Mutations in an antibody against an Elusimicrobiota peptidase-domain protein

The target was a peptidase S24/S26A/S26B/S26C domain-containing protein from an unclassified member of the Elusimicrobiota, and the sequence used may represent just one domain.

Target sequence: MFVASEDYNDVGLKLDDRLIKRPAATFFLRAAGSEPDADIKDGDLLIVDRAEPPAPGKVIVAVVHGEMLTRRLPPGWREDDGLEVWGVVTFVIRAP

Starting antibody Fv: VH: DVQLQESGPGLVKPSQSLSLTCTVTGYSITSKYGWNWIRQFPGNELEWMGYISYSGKIYYNPSLKSRISITRDTSKNQFFLQLNPVTTEDTATYYCARGVVTTMFLQYWGQGTLVTVSA VL: DIKMTQSPSLMSASPGEKVTMTCSASSSVQFIYWYQQKPRSSPKPWIYLTSKLASGVPARFSGSGSGTSYSLTISSMEAEDAATYYCQQATSYSSTFGAGTKLEIK

A model of the two together, with the target as the first chain:
Amino acid sequence: MFVASEDYNDVGLKLDDRLIKRPAATFFLRAAGSEPDADIKDGDLLIVDRAEPPAPGKVIVAVVHGEMLTRRLPPGWREDDGLEVWGVVTFVIRAP
Amino acid sequence: DVQLQESGPGLVKPSQSLSLTCTVTGYSITSKYGWNWIRQFPGNELEWMGYISYSGKIYYNPSLKSRISITRDTSKNQFFLQLNPVTTEDTATYYCARGVVTTMFLQYWGQGTLVTVSA
Amino acid sequence: DIKMTQSPSLMSASPGEKVTMTCSASSSVQFIYWYQQKPRSSPKPWIYLTSKLASGVPARFSGSGSGTSYSLTISSMEAEDAATYYCQQATSYSSTFGAGTKLEIK
């Protein structure tokens, strides 16, 4: 199911404009390994915004003992949980 | 220093309820971390059963979800396991453990308590 | 759930031998943990985040792997290394263990 719009017909679509809220705080990471509770699969391209505030239910990149990993923050999560949040995953790009 | 100690009956009859207490000293169970139950069967296989987080949220192993209950008493700094009903297949050594909530690394373990389920 | 398969279930090694045991995940994971357990004791944290040694673990131990395939290696077997080793994977909300590898000294 697809609905074409004049935005796609008349001007070049710039994904940066659609996907990147804060370019200076946005990074692209390749997922290594899967995290099913976050719907992240091995090889996914992650758009990560380091200025986006973490909150329960959001998917984040955490730093644990110098290693980056992805996790979904649980219900009831609080910022003082001892988890170092590097950034919030705002989009996942996956080739079928 | 953080210590966890399991307690409860060592013998339970089939179709009854298994109830265990973990008493935690040296750290408040409401401050941080996940407060886990793990069991080890006679063949030495380990099974993560579930945890209650510092904020009171509960997570269960799906294989046990219909029979397991994890609760806590924050005034006594204790958390509890109830498994109901039990069969002889629930015979195991039961451990409580403190784990990191988001990574599930089980840092501190109790010494374990054997629970035998037999008629 | 992600099934963890450890191989072999039982092995033995002479002092000084290199020991390698494996842990396979039924689908790709980000990392694993390893625990050491001796008789009449609870499991002890041994290796975390695939390759980082827990406090007090001798440098002869190492961990490696990615995706679905992981290993624990002892560069030179010592008698105190005889134990059962368990691997563990964890998602944000749940976890599973392998069935263990029992390592005996010859």

Residues are numbered sequentially along each chain. The site comprised a loop from A32 to D37 with nearby D42, strands carrying V64, E67 and L69 to L73, the H65 turn, and a loop running from P74 toward D81 and L83. The light chain lay across the first loop and the strands, while the heavy chain reached target L69, R71 and the second loop. All structures and binding effects here are computed estimates that would need testing at the bench.

The first variant paired heavy-chain T102→I with light-chain V29→L and scored above the starting antibody. In CDR-H3, isoleucine kept threonine's backbone hydrogen bond to target R71 and its packing on L83, while adding packing against R71 and P74. A larger nonpolar side chain plausibly suited this patch. The CDR-L1 leucine, like valine, only grazed the loop around target G33, although neither mutation was tested alone. Both entered the working design.

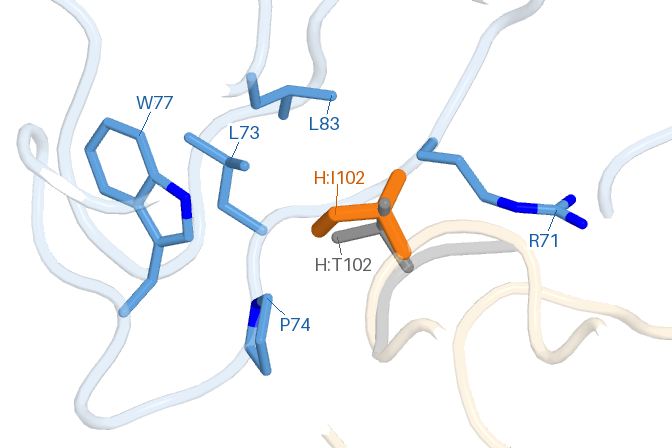
Heavy-chain T102→I beside target R71, L73, P74, W77 and L83, with the old side chain gray, the new one orange and target residues blue. In every panel, a dashed line is a polar contact in that particular model; the description keeps to bonds found in a majority of the models.

Heavy-chain Y59→R with light-chain S28→R scored far below the working design. The CDR-H2 tyrosine had rested on target P74 and P75, whereas arginine scarcely reached P75. In CDR-L1, arginine replaced serine's hydrogen bond to target D42 with a salt bridge, and heavy-chain K32 lost its bond to the D81 backbone. The new charge pair evidently could not offset the combined costs.

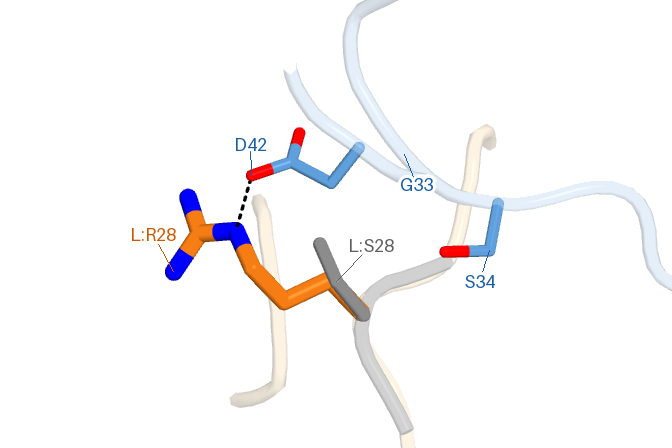
Light-chain S28→R with target G33, S34 and D42.

Combining heavy-chain Y59→E and light-chain L29→N was predicted to weaken binding. Glutamate gave up the packing on the target prolines, and asparagine skimmed target A32 to S34 much as leucine had. Light-chain K52 also lost a hydrogen bond to the H65 backbone. These changes did not reveal which mutation mattered more.

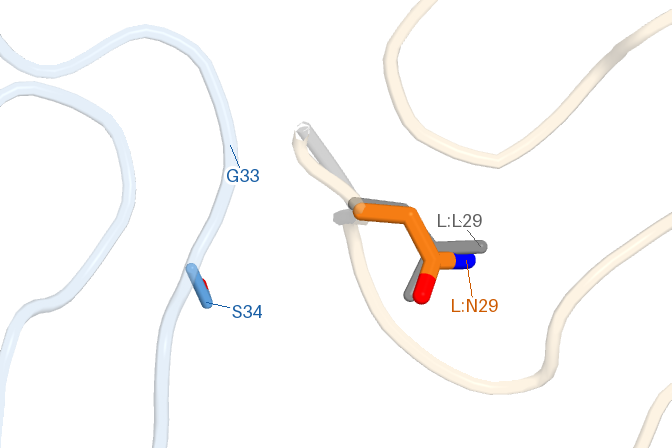
Light-chain L29→N near target G33 and S34.

Light-chain L29→Y and Y48→N together scored far lower than the working design. The new tyrosine reached target P36, but asparagine at framework position 48 barely met H65, against which the old ring had packed. Light-chain F31 shifted from target R71 toward E67 and M68, and light-chain S28 lost its bond to D42, suggesting that CDR-L1 had been displaced.

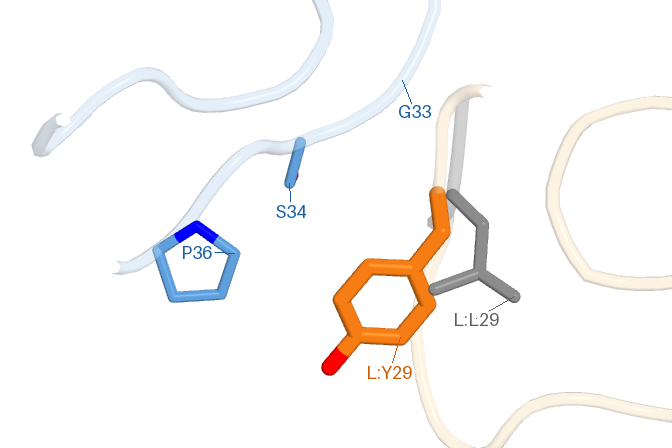
Light-chain L29→Y with target G33, S34 and P36.

The variant carrying light-chain L29→F and S92→Q fell far below the working design. It could not be placed reliably on the target, so its contacts were unknown. Serine in CDR-L3 had hydrogen-bonded to target E35, D37 and R72, largely through backbone atoms. Glutamine may have been too long for that close fit, or phenylalanine too bulky for CDR-L1.

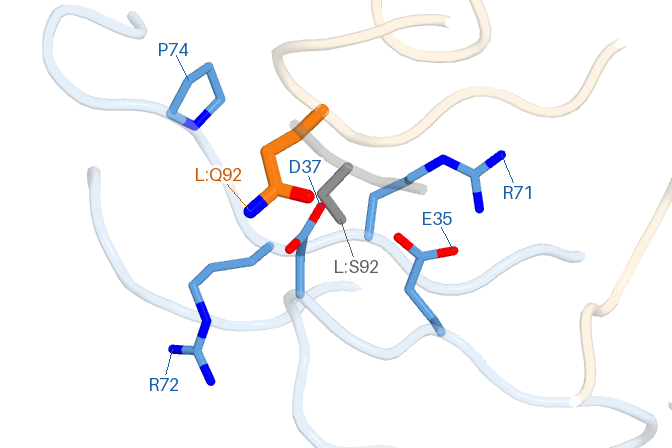
Light-chain S92→Q with target E35, D37, R71, R72 and P74.

With light-chain F31→L and T91→V, the antibody was predicted to bind more weakly. Leucine retained phenylalanine's packing on target L69 but not on R71. Valine packed on target E35 and P36 but lacked the hydroxyl that had bonded to D37, and neighboring light-chain S92 lost its side-chain bond to E35. Despite new hydrogen bonds elsewhere, this acidic loop seemed to prefer a polar partner.

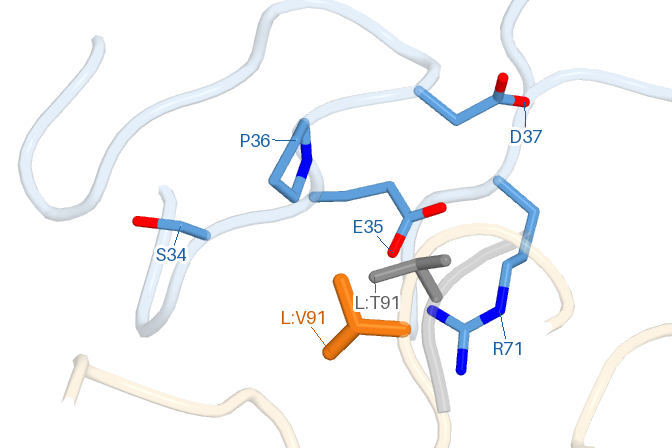
Light-chain T91→V with target S34, E35, P36, D37 and R71.

Light-chain Q30→N plus Y93→S scored far below the working design, and no dependable binding pose emerged. Glutamine had packed on target G33 and hydrogen-bonded to T70, while tyrosine had lain across D37, R72 and P74. Both replacements were shorter and probably could not span the same distances.

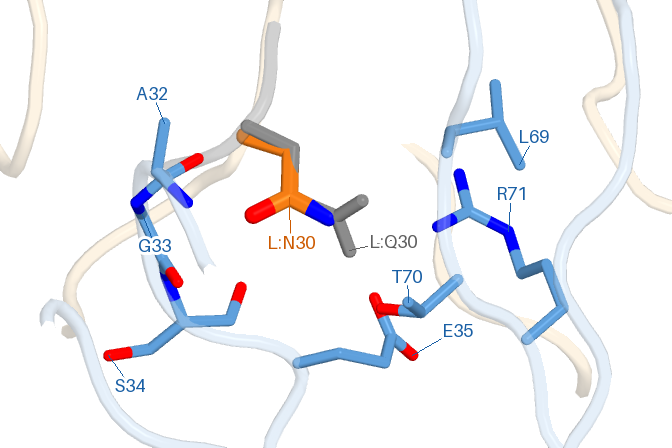
Light-chain Q30→N with target A32 to E35 and L69 to R71.

Heavy-chain Y54→Q with light-chain S94→N was predicted to bind much more weakly. The CDR-H2 tyrosine had bonded to the target R78 backbone and packed on R78 and D81, which glutamine merely brushed. Position 94 lost its faint contact with target D37, and light-chain S92 loosened its hold on E35 and D37. Either side of the interface could have accounted for the drop.

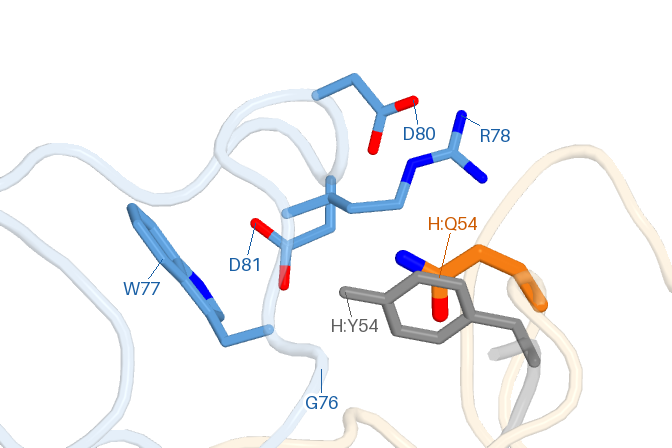
Heavy-chain Y54→Q with target G76, W77, R78, D80 and D81.

Light-chain F31→N and K52→R scored about level with the working design and were not kept. Asparagine surrendered the packing on target L69 and R71, and the CDR-L2 arginine held H65 but lost lysine's salt bridge to E67. Light-chain L49 now packed on target L69, and light-chain Q30 bonded to the S34 backbone, perhaps compensating. Neither the ring nor the salt bridge appeared indispensable.

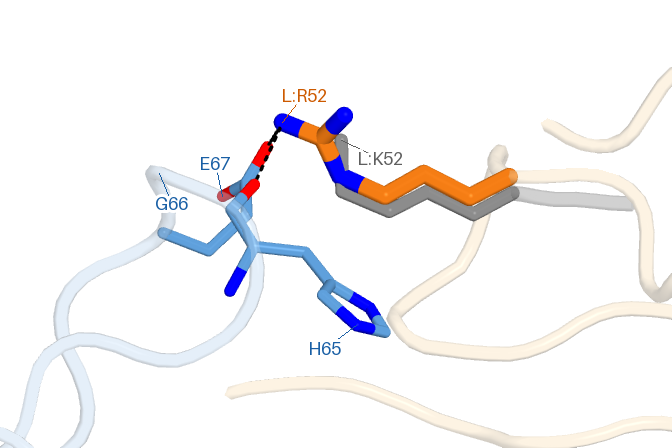
Light-chain K52→R with target H65, G66 and E67.

Pairing heavy-chain T103→F with light-chain Y48→R lowered the predicted affinity. Threonine had by now packed only on target V64, whereas phenylalanine also reached A62, L69, R71 and L83. Arginine still packed on target H65. However, heavy-chain I102 lost L83 and heavy-chain K32 lost D81, so the ring may have gained its contacts at the expense of other residues.

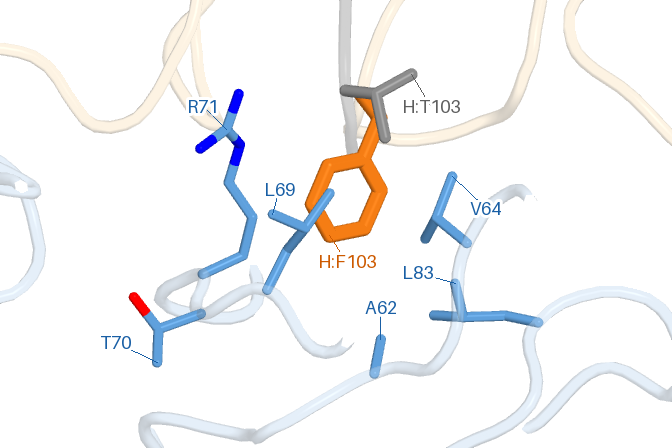
Heavy-chain T103→F with target A62, V64, L69, T70, R71 and L83.

Heavy-chain S53→N with Y59→E scored above the working design, and both were carried forward. Serine had made no stable target contact, but asparagine hydrogen-bonded to the P75 backbone. Glutamate abandoned tyrosine's packing on the prolines, while light-chain Y93 picked up P75 and a bond to the L73 backbone. Since Y59→E had also appeared in a lower-scoring pair, asparagine was the likelier contributor, though it was never isolated.

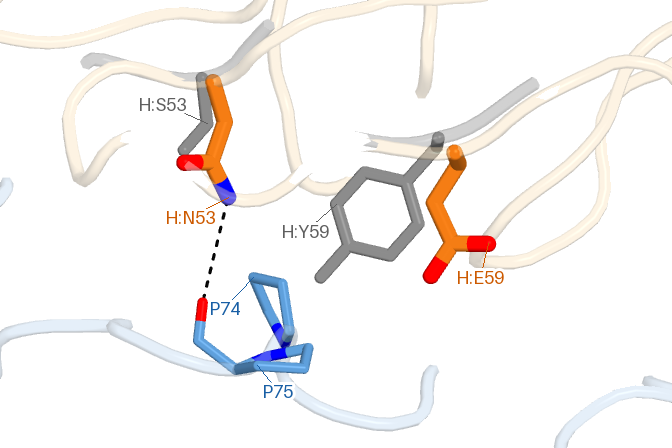
Heavy-chain Y59→E and S53→N with target P74 and P75.

Heavy-chain I102→Q with light-chain Y93→E scored far below this updated design, and the antibody adopted a different pose. Glutamine left target R71 and L83 and only grazed R30, A32 and M68. Glutamate kept none of tyrosine's contacts, and its charge would probably have been unwelcome beside target D37. Removing both large packing side chains apparently undid the original arrangement.

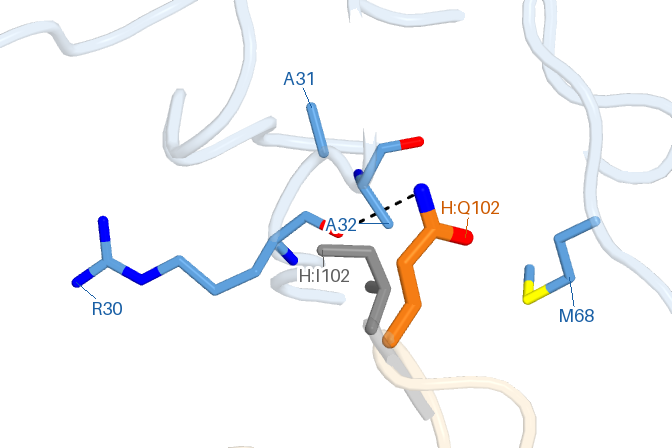
Heavy-chain I102→Q with target R30, A31, A32 and M68, the two designs superimposed.

The heavy-chain mutations S55→G and T103→H gave weaker predicted binding. Glycine lost serine's packing on target G76, while histidine contacted V64 just as threonine had. Lost packing or a more flexible CDR-H2 could explain this, as could a poorly accommodated ring at position 103.

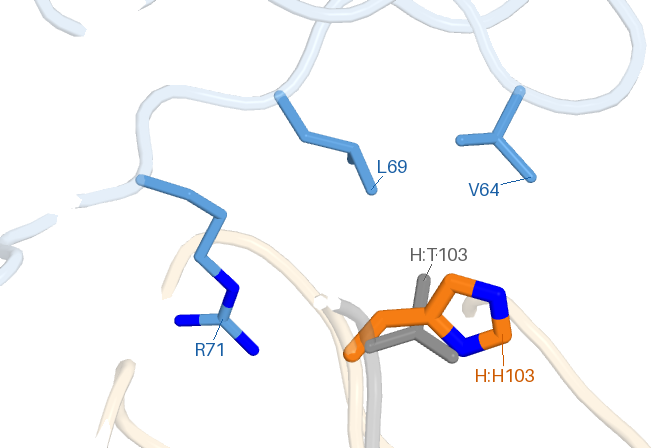
Heavy-chain T103→H with target V64, L69 and R71.

Heavy-chain K32→P with light-chain S92→D scored far beneath the working design and left the pose uncertain. The CDR-H1 lysine had packed on target D81 and bonded to its backbone, which proline was unlikely to reproduce. Aspartate would have put negative charge where serine had nestled against target E35 and D37, making repulsion a reasonable suspect.

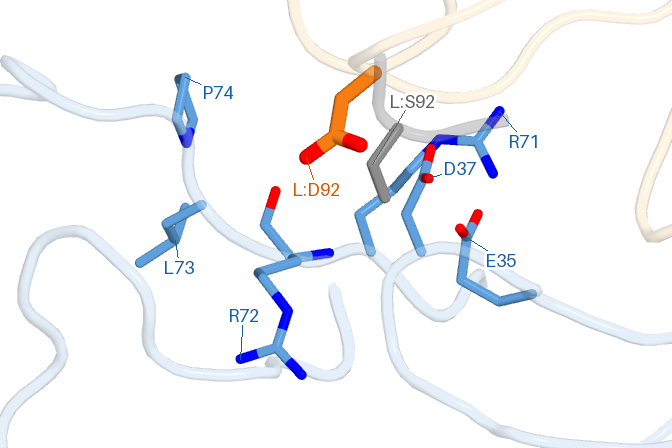
Light-chain S92→D with target E35, D37 and R71 to P74, the two designs superimposed.

Heavy-chain E59→I with V100→F was predicted to bind more tightly, and both joined the working design. Isoleucine lightly touched target P74, where glutamate had made no stable contact, and neither residue at position 100 engaged the target consistently. Heavy-chain I102 regained its packing on P74, while light-chain Y93 lost P75. The direct contacts explained little, and an indirect effect on CDR-H3 was possible.

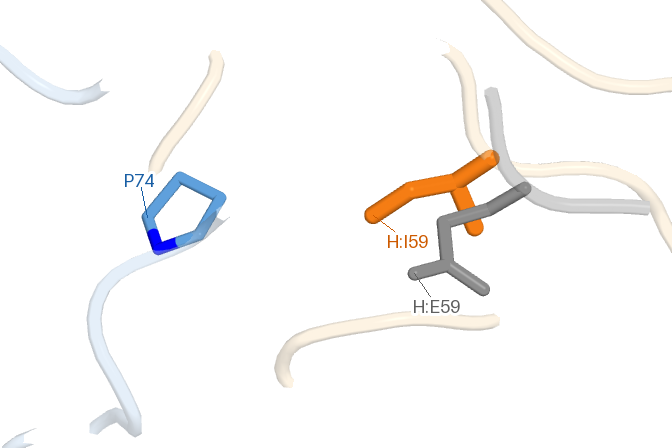
Heavy-chain E59→I beside target P74.

That variant was the best overall, scoring far above the start with a confidently modelled interface. It carried heavy-chain S53→N, Y59→I, V100→F and T102→I, plus light-chain V29→L.

Final Fv: VH: DVQLQESGPGLVKPSQSLSLTCTVTGYSITSKYGWNWIRQFPGNELEWMGYINYSGKIIYNPSLKSRISITRDTSKNQFFLQLNPVTTEDTATYYCARGFVITMFLQYWGQGTLVTVSA VL: DIKMTQSPSLMSASPGEKVTMTCSASSSLQFIYWYQQKPRSSPKPWIYLTSKLASGVPARFSGSGSGTSYSLTISSMEAEDAATYYCQQATSYSSTFGAGTKLEIK

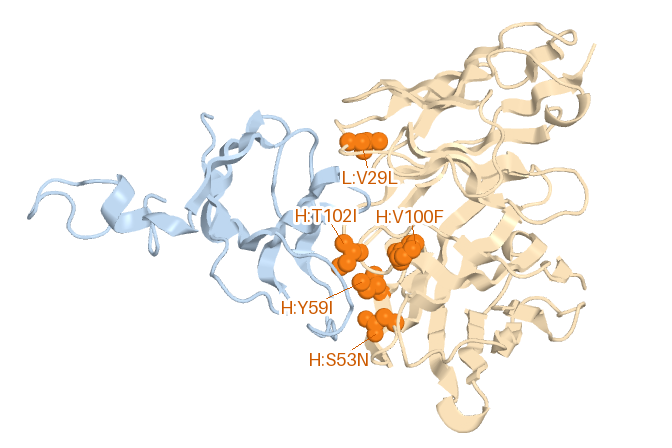
The final complex, with the target pale blue, the antibody pale orange and side chains differing from the start as orange spheres.

Taken together, the predictions favored small hydroxyl side chains at light-chain 91 and 92 against target E35 and D37, a tyrosine at light-chain 93 across R72 and P74, and a glutamine at light-chain 30 reaching T70. In the heavy chain, they favored isoleucine at 102 against target R71, P74 and L83, a compact residue at 103, and N53, Y54, S55 and K32 hydrogen-bonding along the target loop from P75 to D81. Nonpolar residues at heavy-chain 59 and 100 and leucine at light-chain 29 accompanied gains with little direct contact.

The modelling argued against acidic residues facing target E35 and D37, rings at light-chain 29 or heavy-chain 103, and replacing the tyrosines at light-chain 48 and 93 or heavy-chain 54. Because mutations always came in pairs, each preference remained an inference, but added contacts generally failed to help when established ones were lost around them.